# Mutating a minibinder against a Hymenobacter GAF domain-containing protein

The target is a GAF domain-containing protein from Hymenobacter.

Target sequence: MASSPAHPSPRPDLPTFRHVLQHQGVHAALGYLNQGTTHRYTGVFRFDGQHSRNLVLFDRYDARVRHGQAVPLVEAFCSLVGSQRESLQILNAFTDPLAQQVDTLVVSYCGVVIYDTQGQLYGTLCHYDFDLCQQIPLNLQLLEVAAPLLYETLQRAAM

Starting minibinder: DFEFFRKRFIRLFKRARRFMNGDEEDFEELLRELRQLHDELERFVRDFRRRYSDDEDQQLMRRMYQLLQAFRSLYDLVQRRYRASRRRRDDD

Computed backbone of the complex, before any changes:
């Protein structure tokens, strides 16, 4: 029997993420990453010219959700991630000046770039919510190292 | 119909942003408009749910629930800002 949790669950780590990704797939791996934040959503998106196209979406309040909609780049924080080629964190879109560049409903966001094997922009890996989230230390380093693993897995599935 | 609610909410979101950044705004009117639009969307979602149940309808339903969540979040933020501004005036 698993031990009773007397303490908070451990924060996500790379070895466990790799194991979940390998044995349970992308959606479960995004759910594992989501355990490290209070954002409702974790997703992988691909740039396709004028949109950020969702490939896989995890919703912590409805695990049946597996996919979201494509978002025009003018409405997506991921466009800032792509144009700047840097990780982005928006704690409060109502007050953050960077959020004024995007016509979005998203209130809290964090995201990292996904690059292809040639170092070109492929997409983003992000957490986001339509509400404020707790200001806890966000493990962007885990997202950054998770991104290429997700890319590899997504490329294998497309073959 | 979904785009109708979304576009109206974006306009209210932009008004709320100006208010949060110190621009003068009729705070009670903003809250009334947010509540009215939220109630209209809730009724629309309820009526839609009764009539439709296939997978494409489920995706639209999820988007509508996301929009409802965004309404509630915005309302709460504006209300908190209003309460804070009242406390400062009362202290002065």
């Amino acid at each position: 029997m698993a031990s009773s949790p007397a303490h908070p669950s451990p924060r996500p780590d790379l070895p466990t993420f790799r194991h979940v990704l390998q044995h349970q797939g992308v959606h479960a791996a995004l759910g594992y990453l989501n355990q490290g934040t209070t954002h409702r959503y974790t997703g992988v998106f691909r740039f396709d010219g004028q949109h950020s196209r969702n490939l896989v979406l995890f919703d912590r309040y409805d695990a049946r959700v597996r996919h979201g909609q494509a978002v025009p780049l003018v409405e997506a924080f991921c466009s800032l991630v792509g144009s700047q080629r840097e990780s982005l964190q928006i704690l409060n879109a109502f007050t953050d000046p960077l959020a004024q560049q995007v016509d979005t409903l998203v209130v809290s966001y964090c995201g990292v770039v996904i690059y292809d094997t040639q170092g070109q922009l492929y997409g983003t890996l992000c957490h986001y919510d339509f509400d404020l989230c707790q200001q806890i230390p966000l493990n962007l380093q885990l997202l950054e190292v998770a991104a290429p693993l997700l890319y590899e897995t997504l490329q294998r599935a497309a073959m | 119909d979904f785009e109708f609610f979304r576009k109206r909410f974006i306009r209210l979101f932009k008004r709320a942003r100006r208010f949060m950044n110190g621009d003068e705004e009729d705070f009670e009117e903003l809250l009334r408009e947010l509540r009215q639009l939220h109630d209209e969307l809730e009724r629309f979602v309820r009526d839609f749910r009764r009539r439709y149940s296939d997978d494409e309808d489920q995706q639209l339903m999820r988007r509508m629930y996301q929009l409802l969540q965004a309404f509630r979040s915005l309302y709460d933020l504006v209300q908190r800002r209003y309460r804070a501004s009242r406390r400062r005036r009362d202290d002065d």

All structures and binding effects here are computed predictions that only experiments could confirm.

## Mutant 1: S73T

Problem: What happens when S73T adds a methyl group to a serine in the binder's third helix?

Solution: The mutant is expected to be a much stronger binder and becomes the best design so far. Threonine keeps the serine's hydrogen bonds to target D131 and the backbone of F130, and adds packing against target F94 and V107. The methyl group probably fills a small hydrophobic space while the hydroxyl stays with its partners. Binder R6 also gains packing against target E75 and L105.

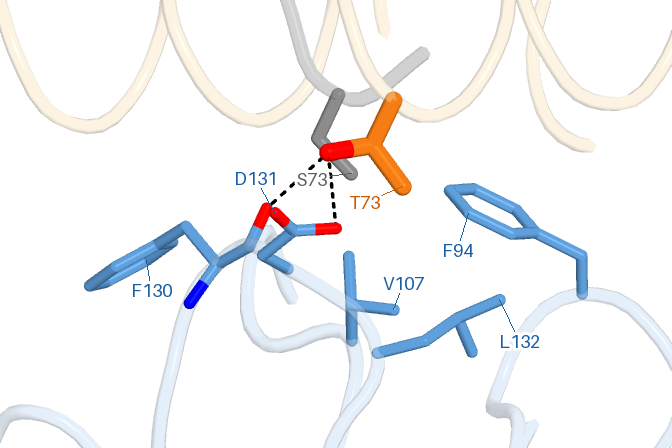
S73T beside target F94, V107, F130 and D131, with the old side chain in gray, the new one in orange and target residues in blue. Throughout, dashed lines are the polar contacts of just the one model drawn; only those that persist from model to model count as bonds in the text.

## Mutant 2: R6A, F13H, R62W

Problem: How does the binder fare with R6A and F13H in helix 1 and R62W in helix 3?

Solution: The combination is predicted to be severely damaging and is dropped. Beforehand, binder R6 forms a salt bridge with target E75, binder F13 rests on target A93 and F94, and binder R62 meets target V65. Alanine cannot keep the salt bridge, which may contribute, but the mutant cannot be placed reliably on the target, so its contacts are unknown.

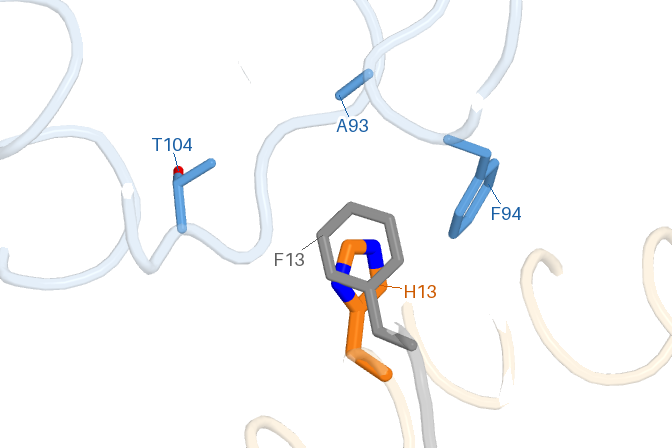
F13H near target A93, F94 and T104.

## Mutant 3: Q59M, Q69K, L74F

Problem: What is the effect of combining Q59M, Q69K and L74F in binder helix 3?

Solution: A much weaker binder is expected, so the best design so far stands. The original binder residues Q59, Q69 and L74 lie against target Q69, F130 and F94, respectively. The added charge or bulk might disturb this face, but there is no trustworthy model of the bound mutant to show how.

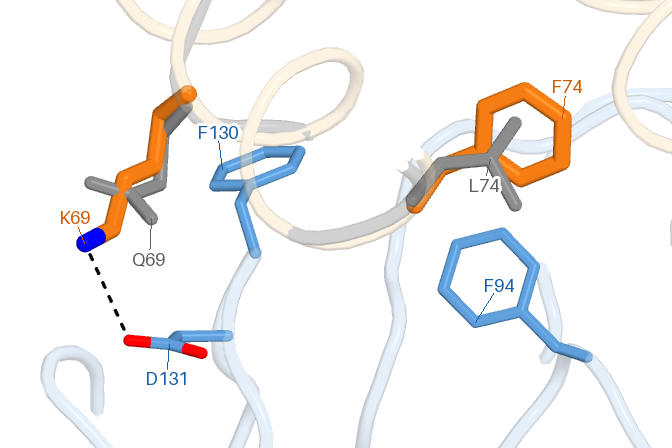
Q69K and L74F with target F94, F130 and D131.

## Mutant 4: Q59R

Problem: How does a positive charge introduced by Q59R in binder helix 3 affect the design?

Solution: The mutation is predicted to be damaging and is not kept. Arginine contacts target Q69 just as glutamine does. Elsewhere, binder R63 gains a hydrogen bond to that residue, while binder T73 loses its packing against target D131. These mixed changes do not clearly explain the result.

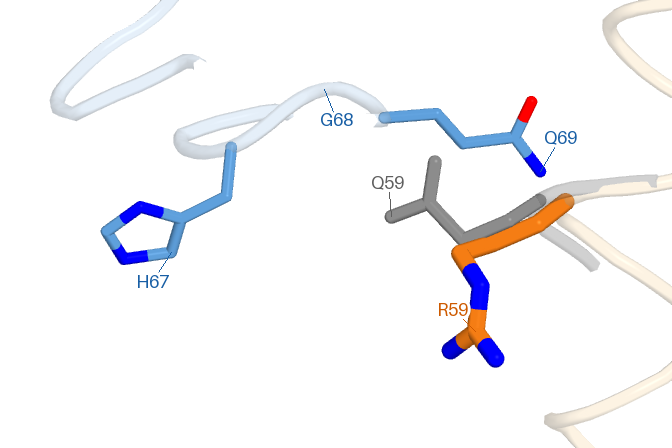
Q59R next to target H67, G68 and Q69.

## Mutant 5: Q59R, R62Y, L77F

Problem: What if Q59R comes with R62Y and L77F in the same binder helix?

Solution: Together they are predicted to be advantageous, and all three enter the best design so far. Binder Y62 preserves the contact with target V65 and adds a hydrogen bond to target D59. Binder F77 stays on target F94 and exchanges L132 for T95, while binder R59 only grazes target Q69. Binder M20 and Q66 gain packing against target T95 and Y41, respectively. Since Q59R alone is unfavorable, the benefit probably comes from one or both aromatic residues.

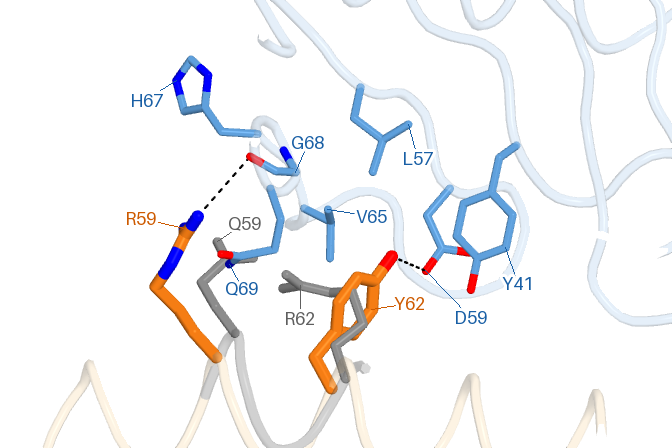
R62Y and Q59R among target Y41, D59, V65 and Q69.

## Mutant 6: Q69T

Problem: Does it matter if Q69T shortens a polar side chain in binder helix 3?

Solution: The mutation is predicted to be tolerated, with no clear gain, and is not adopted. Glutamine touches target F130 and D131, whereas threonine reaches only F130. Binder I10 and M20 also lose contact with target T104 and T95, suggesting that these contacts count for little here.

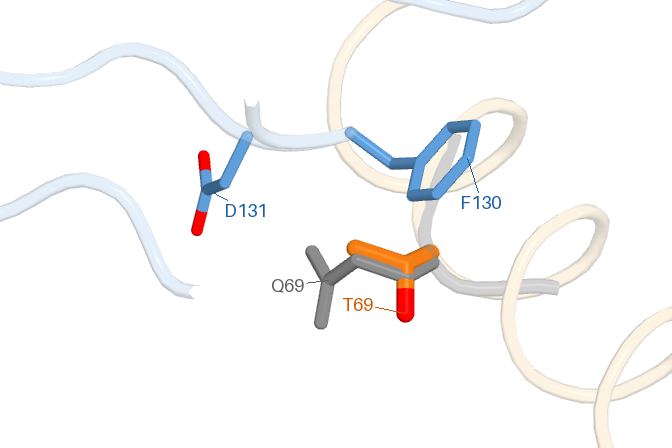
Q69T alongside target F130 and D131.

## Mutant 7: F13R, F71Y

Problem: What follows from replacing two binder phenylalanines, through F13R in helix 1 and F71Y in helix 3?

Solution: This mutant is expected to be a stronger binder, and both mutations are carried forward. Binder F13 lies against target A93 and F94. Arginine retains the F94 contact and donates hydrogen bonds to the backbone of target A99, V102 and T104, a loop whose carbonyls should suit its charged tip. Binder position 71 has no lasting target contact before or after, so F13R is the likelier cause, although it is not tested alone.

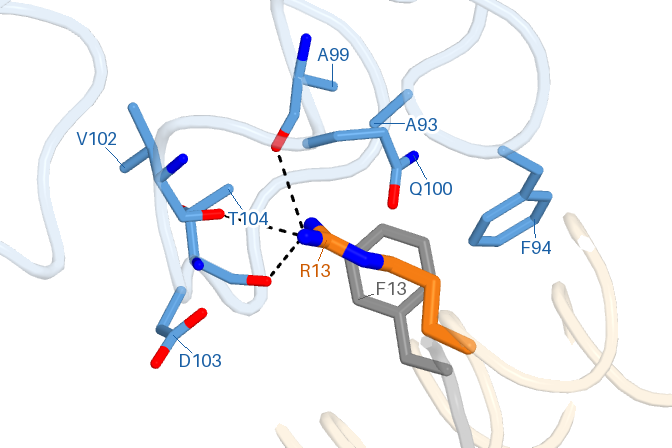
F13R with target F94, A99, V102 and T104.

## Mutant 8: R6Y, R17Y, F77N

Problem: How does the binder respond to R6Y and R17Y in helix 1 plus F77N in helix 3?

Solution: The set is predicted to be damaging and is discarded. Binder Y6 gives up the salt bridge to target E75, though it hydrogen bonds to the backbone of D103. Binder Y17 trades a backbone hydrogen bond to target T95 for packing against T95 and P97. The small, polar N77 still touches target F94 but loses T95. Both the missing salt bridge and the reduced hydrophobic cover could contribute.

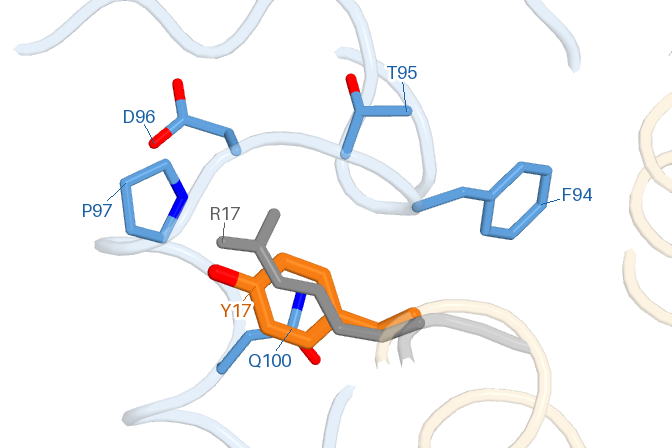
R17Y beside target T95, P97 and Q100.

## Mutant 9: T73M

Problem: What does a longer, nonpolar side chain do when T73M places it in binder helix 3?

Solution: The result is expected to be a far weaker binder, so threonine stays. Methionine still touches target F94, D131 and L132, but loses V107 and the hydrogen bonds to D131 and the F130 backbone. The contacts of binder Y62 and Q66 shift as well. Taken with S73T, this suggests a tight site that favors a hydroxyl and only a little hydrophobic bulk.

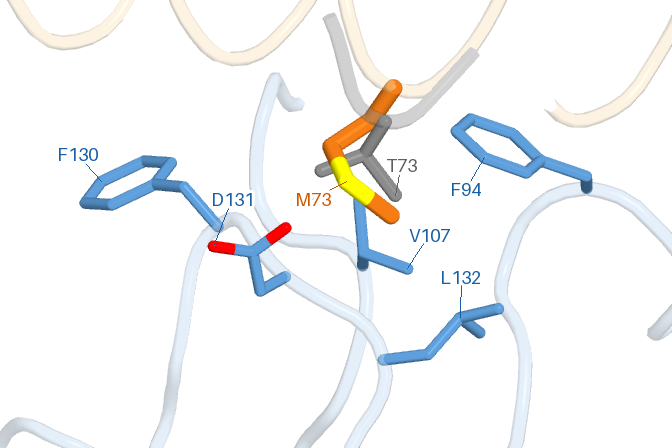
T73M among target F94, V107, F130, D131 and L132.

## Mutant 10: R6N, Q66M, R81S

Problem: What is the outcome of R6N in binder helix 1 together with Q66M and R81S in helix 3?

Solution: These mutations are predicted to be highly damaging, and none is kept. Binder N6 loses the salt bridge to target E75 and scarcely reaches L105. Binder M66 lies against target L73 and F130 without glutamine's hydrogen bond to Y41, and nearby binder Y62 loses target D59 and V65. R81S removes only a glancing contact with target T95, so the lost polar interactions elsewhere seem the likelier cause.

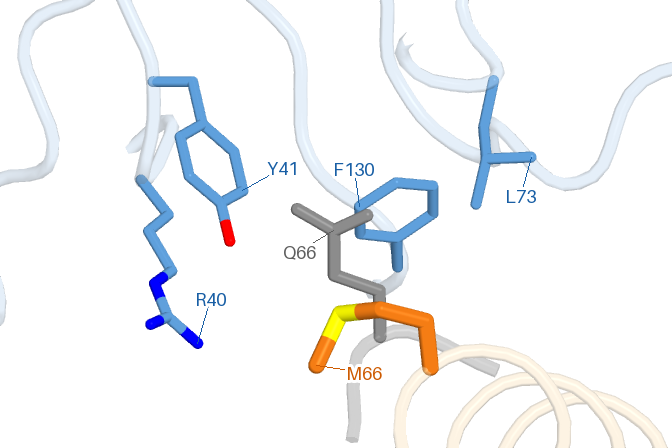
Q66M near target R40, Y41, L73 and F130.

## Mutant 11: R17F, Q69T

Problem: How does R17F in binder helix 1 perform when paired with Q69T in helix 3?

Solution: The pair is predicted to be tolerated, leaving the best design so far unchanged. Binder F17 cannot make arginine's hydrogen bond to the backbone of target T95, but its ring lies against T95, P97 and Q100, which may compensate. Binder T69 again keeps target F130 and lets go of D131.

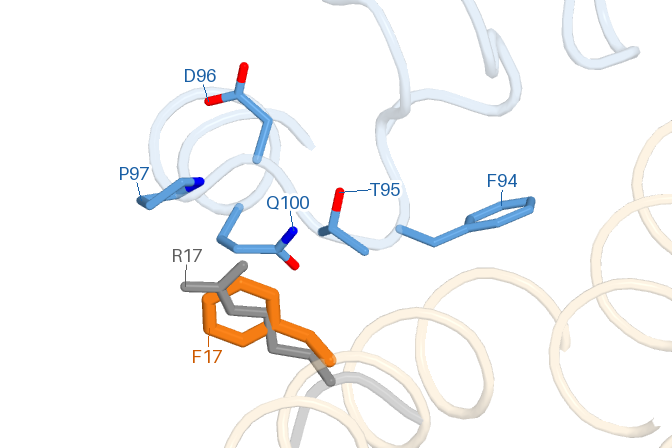
R17F next to target T95, P97 and Q100.

## Mutant 12: R17M

Problem: What happens when R17M alone removes a charge from binder helix 1?

Solution: Binding is expected to stay about the same, and arginine is retained. Methionine contacts target T95 and Q100 without the backbone hydrogen bond. Nonpolar packing therefore appears to be an adequate substitute for that bond.

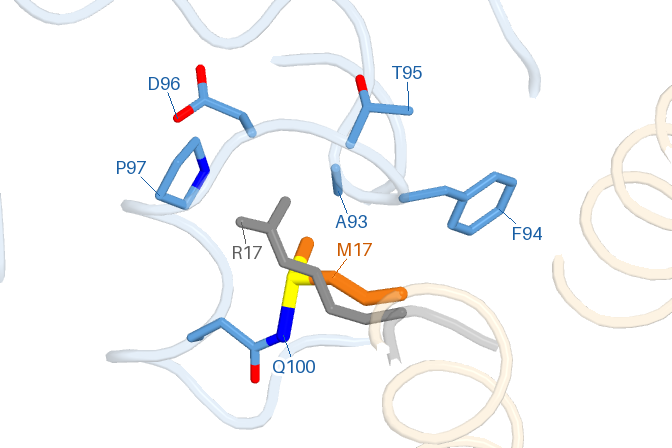
R17M with target F94, T95 and Q100.

## Mutant 13: F9V, R17I, Q66L

Problem: How do three branched hydrophobic residues fare, introduced by F9V and R17I in binder helix 1 and Q66L in helix 3?

Solution: The mutant is expected to be a weaker binder and is set aside. Binder V9 still meets target L105, and binder I17 touches target F94, A99 and Q100 but makes no bond to T95. Binder L66 stays against target Y41 and F130, losing the hydrogen bond to Y41. Binder R13 also shifts, exchanging its backbone bonds to target A99 and V102 for one to L105. Either disturbance could matter, and the mutations' effects cannot be separated.

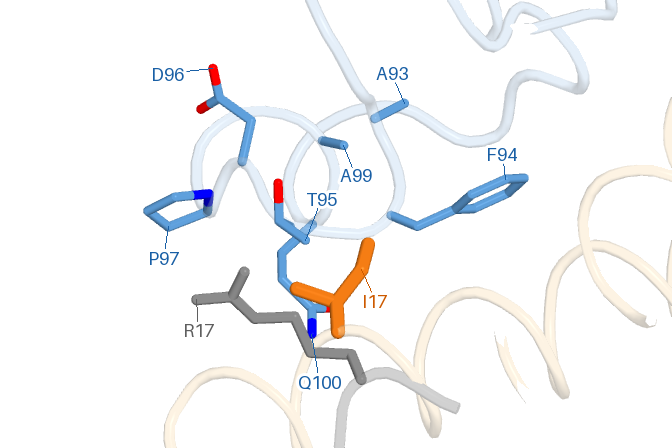
R17I beside target F94, T95, A99 and Q100.

## Mutant 14: I10V, A16L, R17F

Problem: What comes of reshaping binder helix 1 with I10V, A16L and R17F?

Solution: The mutations are predicted to be tolerated, but bring no clear benefit and are not kept. The shorter binder V10 holds on to target D103 and loses T104. Binder L16 reaches target F94, which alanine does not, and binder F17 again swaps a hydrogen bond for packing around target P97. These changes may balance, or each may be minor.

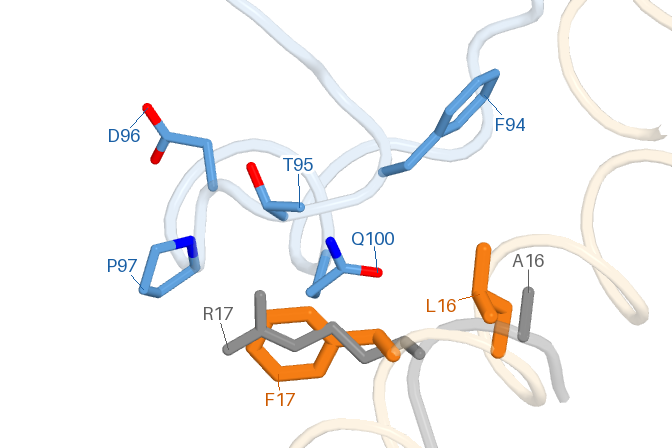
R17F and A16L near target F94, T95, P97 and Q100.

## Mutant 15: I10V, L67A

Problem: What is the effect of trimming two binder side chains, with I10V in helix 1 and L67A in helix 3?

Solution: An about equally strong binder is expected, and the best design so far stands. Binder V10 again loses target T104, while binder A67 touches target L105 as leucine does. Binder F2 and A70 also come into contact with L105, perhaps making up for the smaller side chain.

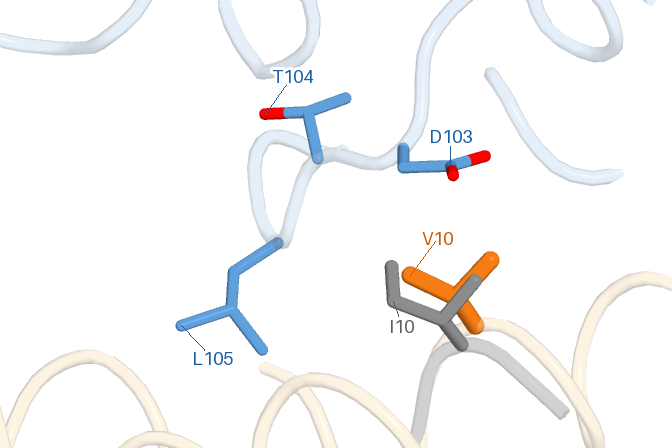
I10V alongside target D103, T104 and L105.

## Mutant 16: L60F, L74F

Problem: How do the aromatic replacements L60F and L74F in binder helix 3 change the design?

Solution: They are predicted to be damaging, so both leucines remain. Binder position 60 loses a faint contact with target Q69, and F74 sits on target F94 as leucine does. Binder R13 loses its bond to the backbone of target A99, and binder Q69 loses target D131. The larger ring may crowd the area around F94, which would fit mutant 3, but L74F is not isolated in either case.

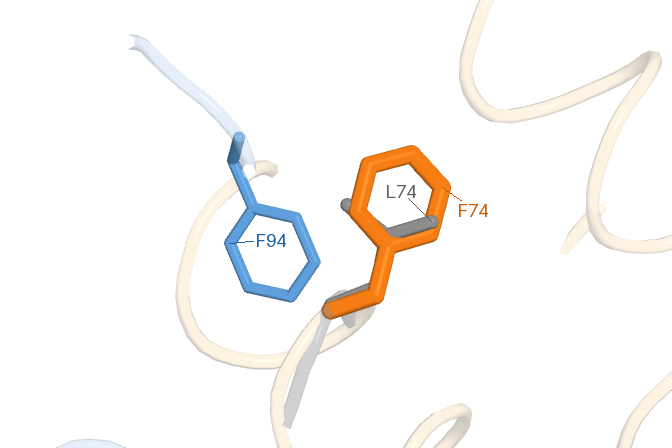
L74F next to target F94.

## Mutant 17: A16L

Problem: What does A16L in binder helix 1 do on its own?

Solution: It is predicted to be tolerated, with binding essentially unchanged, and is not adopted. Leucine reaches target F94, whereas alanine has no persistent target contact. The added contact apparently contributes little, perhaps because other binder residues already surround that ring.

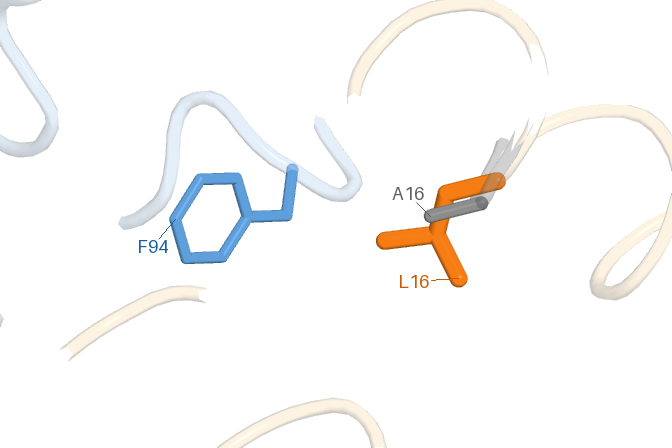
A16L beside target F94.

## The final design and what the target favors

The best design overall is mutant 7, which carries F13R, Q59R, R62Y, F71Y, S73T and L77F. It is expected to be a much stronger binder than the starting design, and its interface is modelled with confidence.

Final sequence: DFEFFRKRFIRLRKRARRFMNGDEEDFEELLRELRQLHDELERFVRDFRRRYSDDEDQRLMYRMYQLLQAYRTLYDFVQRRYRASRRRRDDD

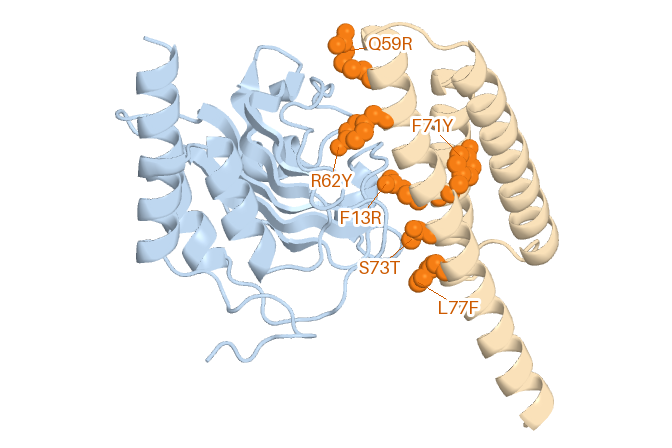
The final complex, with the target in pale blue, the binder in pale orange and side chains that differ from the start as orange spheres.

The predictions favor a binder whose first and third helices cover target F94, L105 and F130 and place hydrogen bonds around them. The clearest preference is for threonine at binder position 73, which combines packing against target F94 and V107 with bonds to D131 and the F130 backbone. Combined mutations also support arginine at binder position 13 to engage the target's loop backbone, tyrosine at 62 to reach target D59, and phenylalanine at 77 over target F94 and T95.

Binder R6, paired with target E75, and binder Q66, bonded to target Y41, appear worth preserving, although they are only altered alongside other residues. Binder position 17 accepts arginine, methionine or phenylalanine, and the replacements tried at 10, 16 and 67, like threonine at 69, make little predicted difference.

The predictions argue most directly against methionine at binder position 73, and against Q59R on its own. More tentatively, they discourage an aromatic ring at 74, a small polar residue at 77 and a purely hydrophobic one at 66.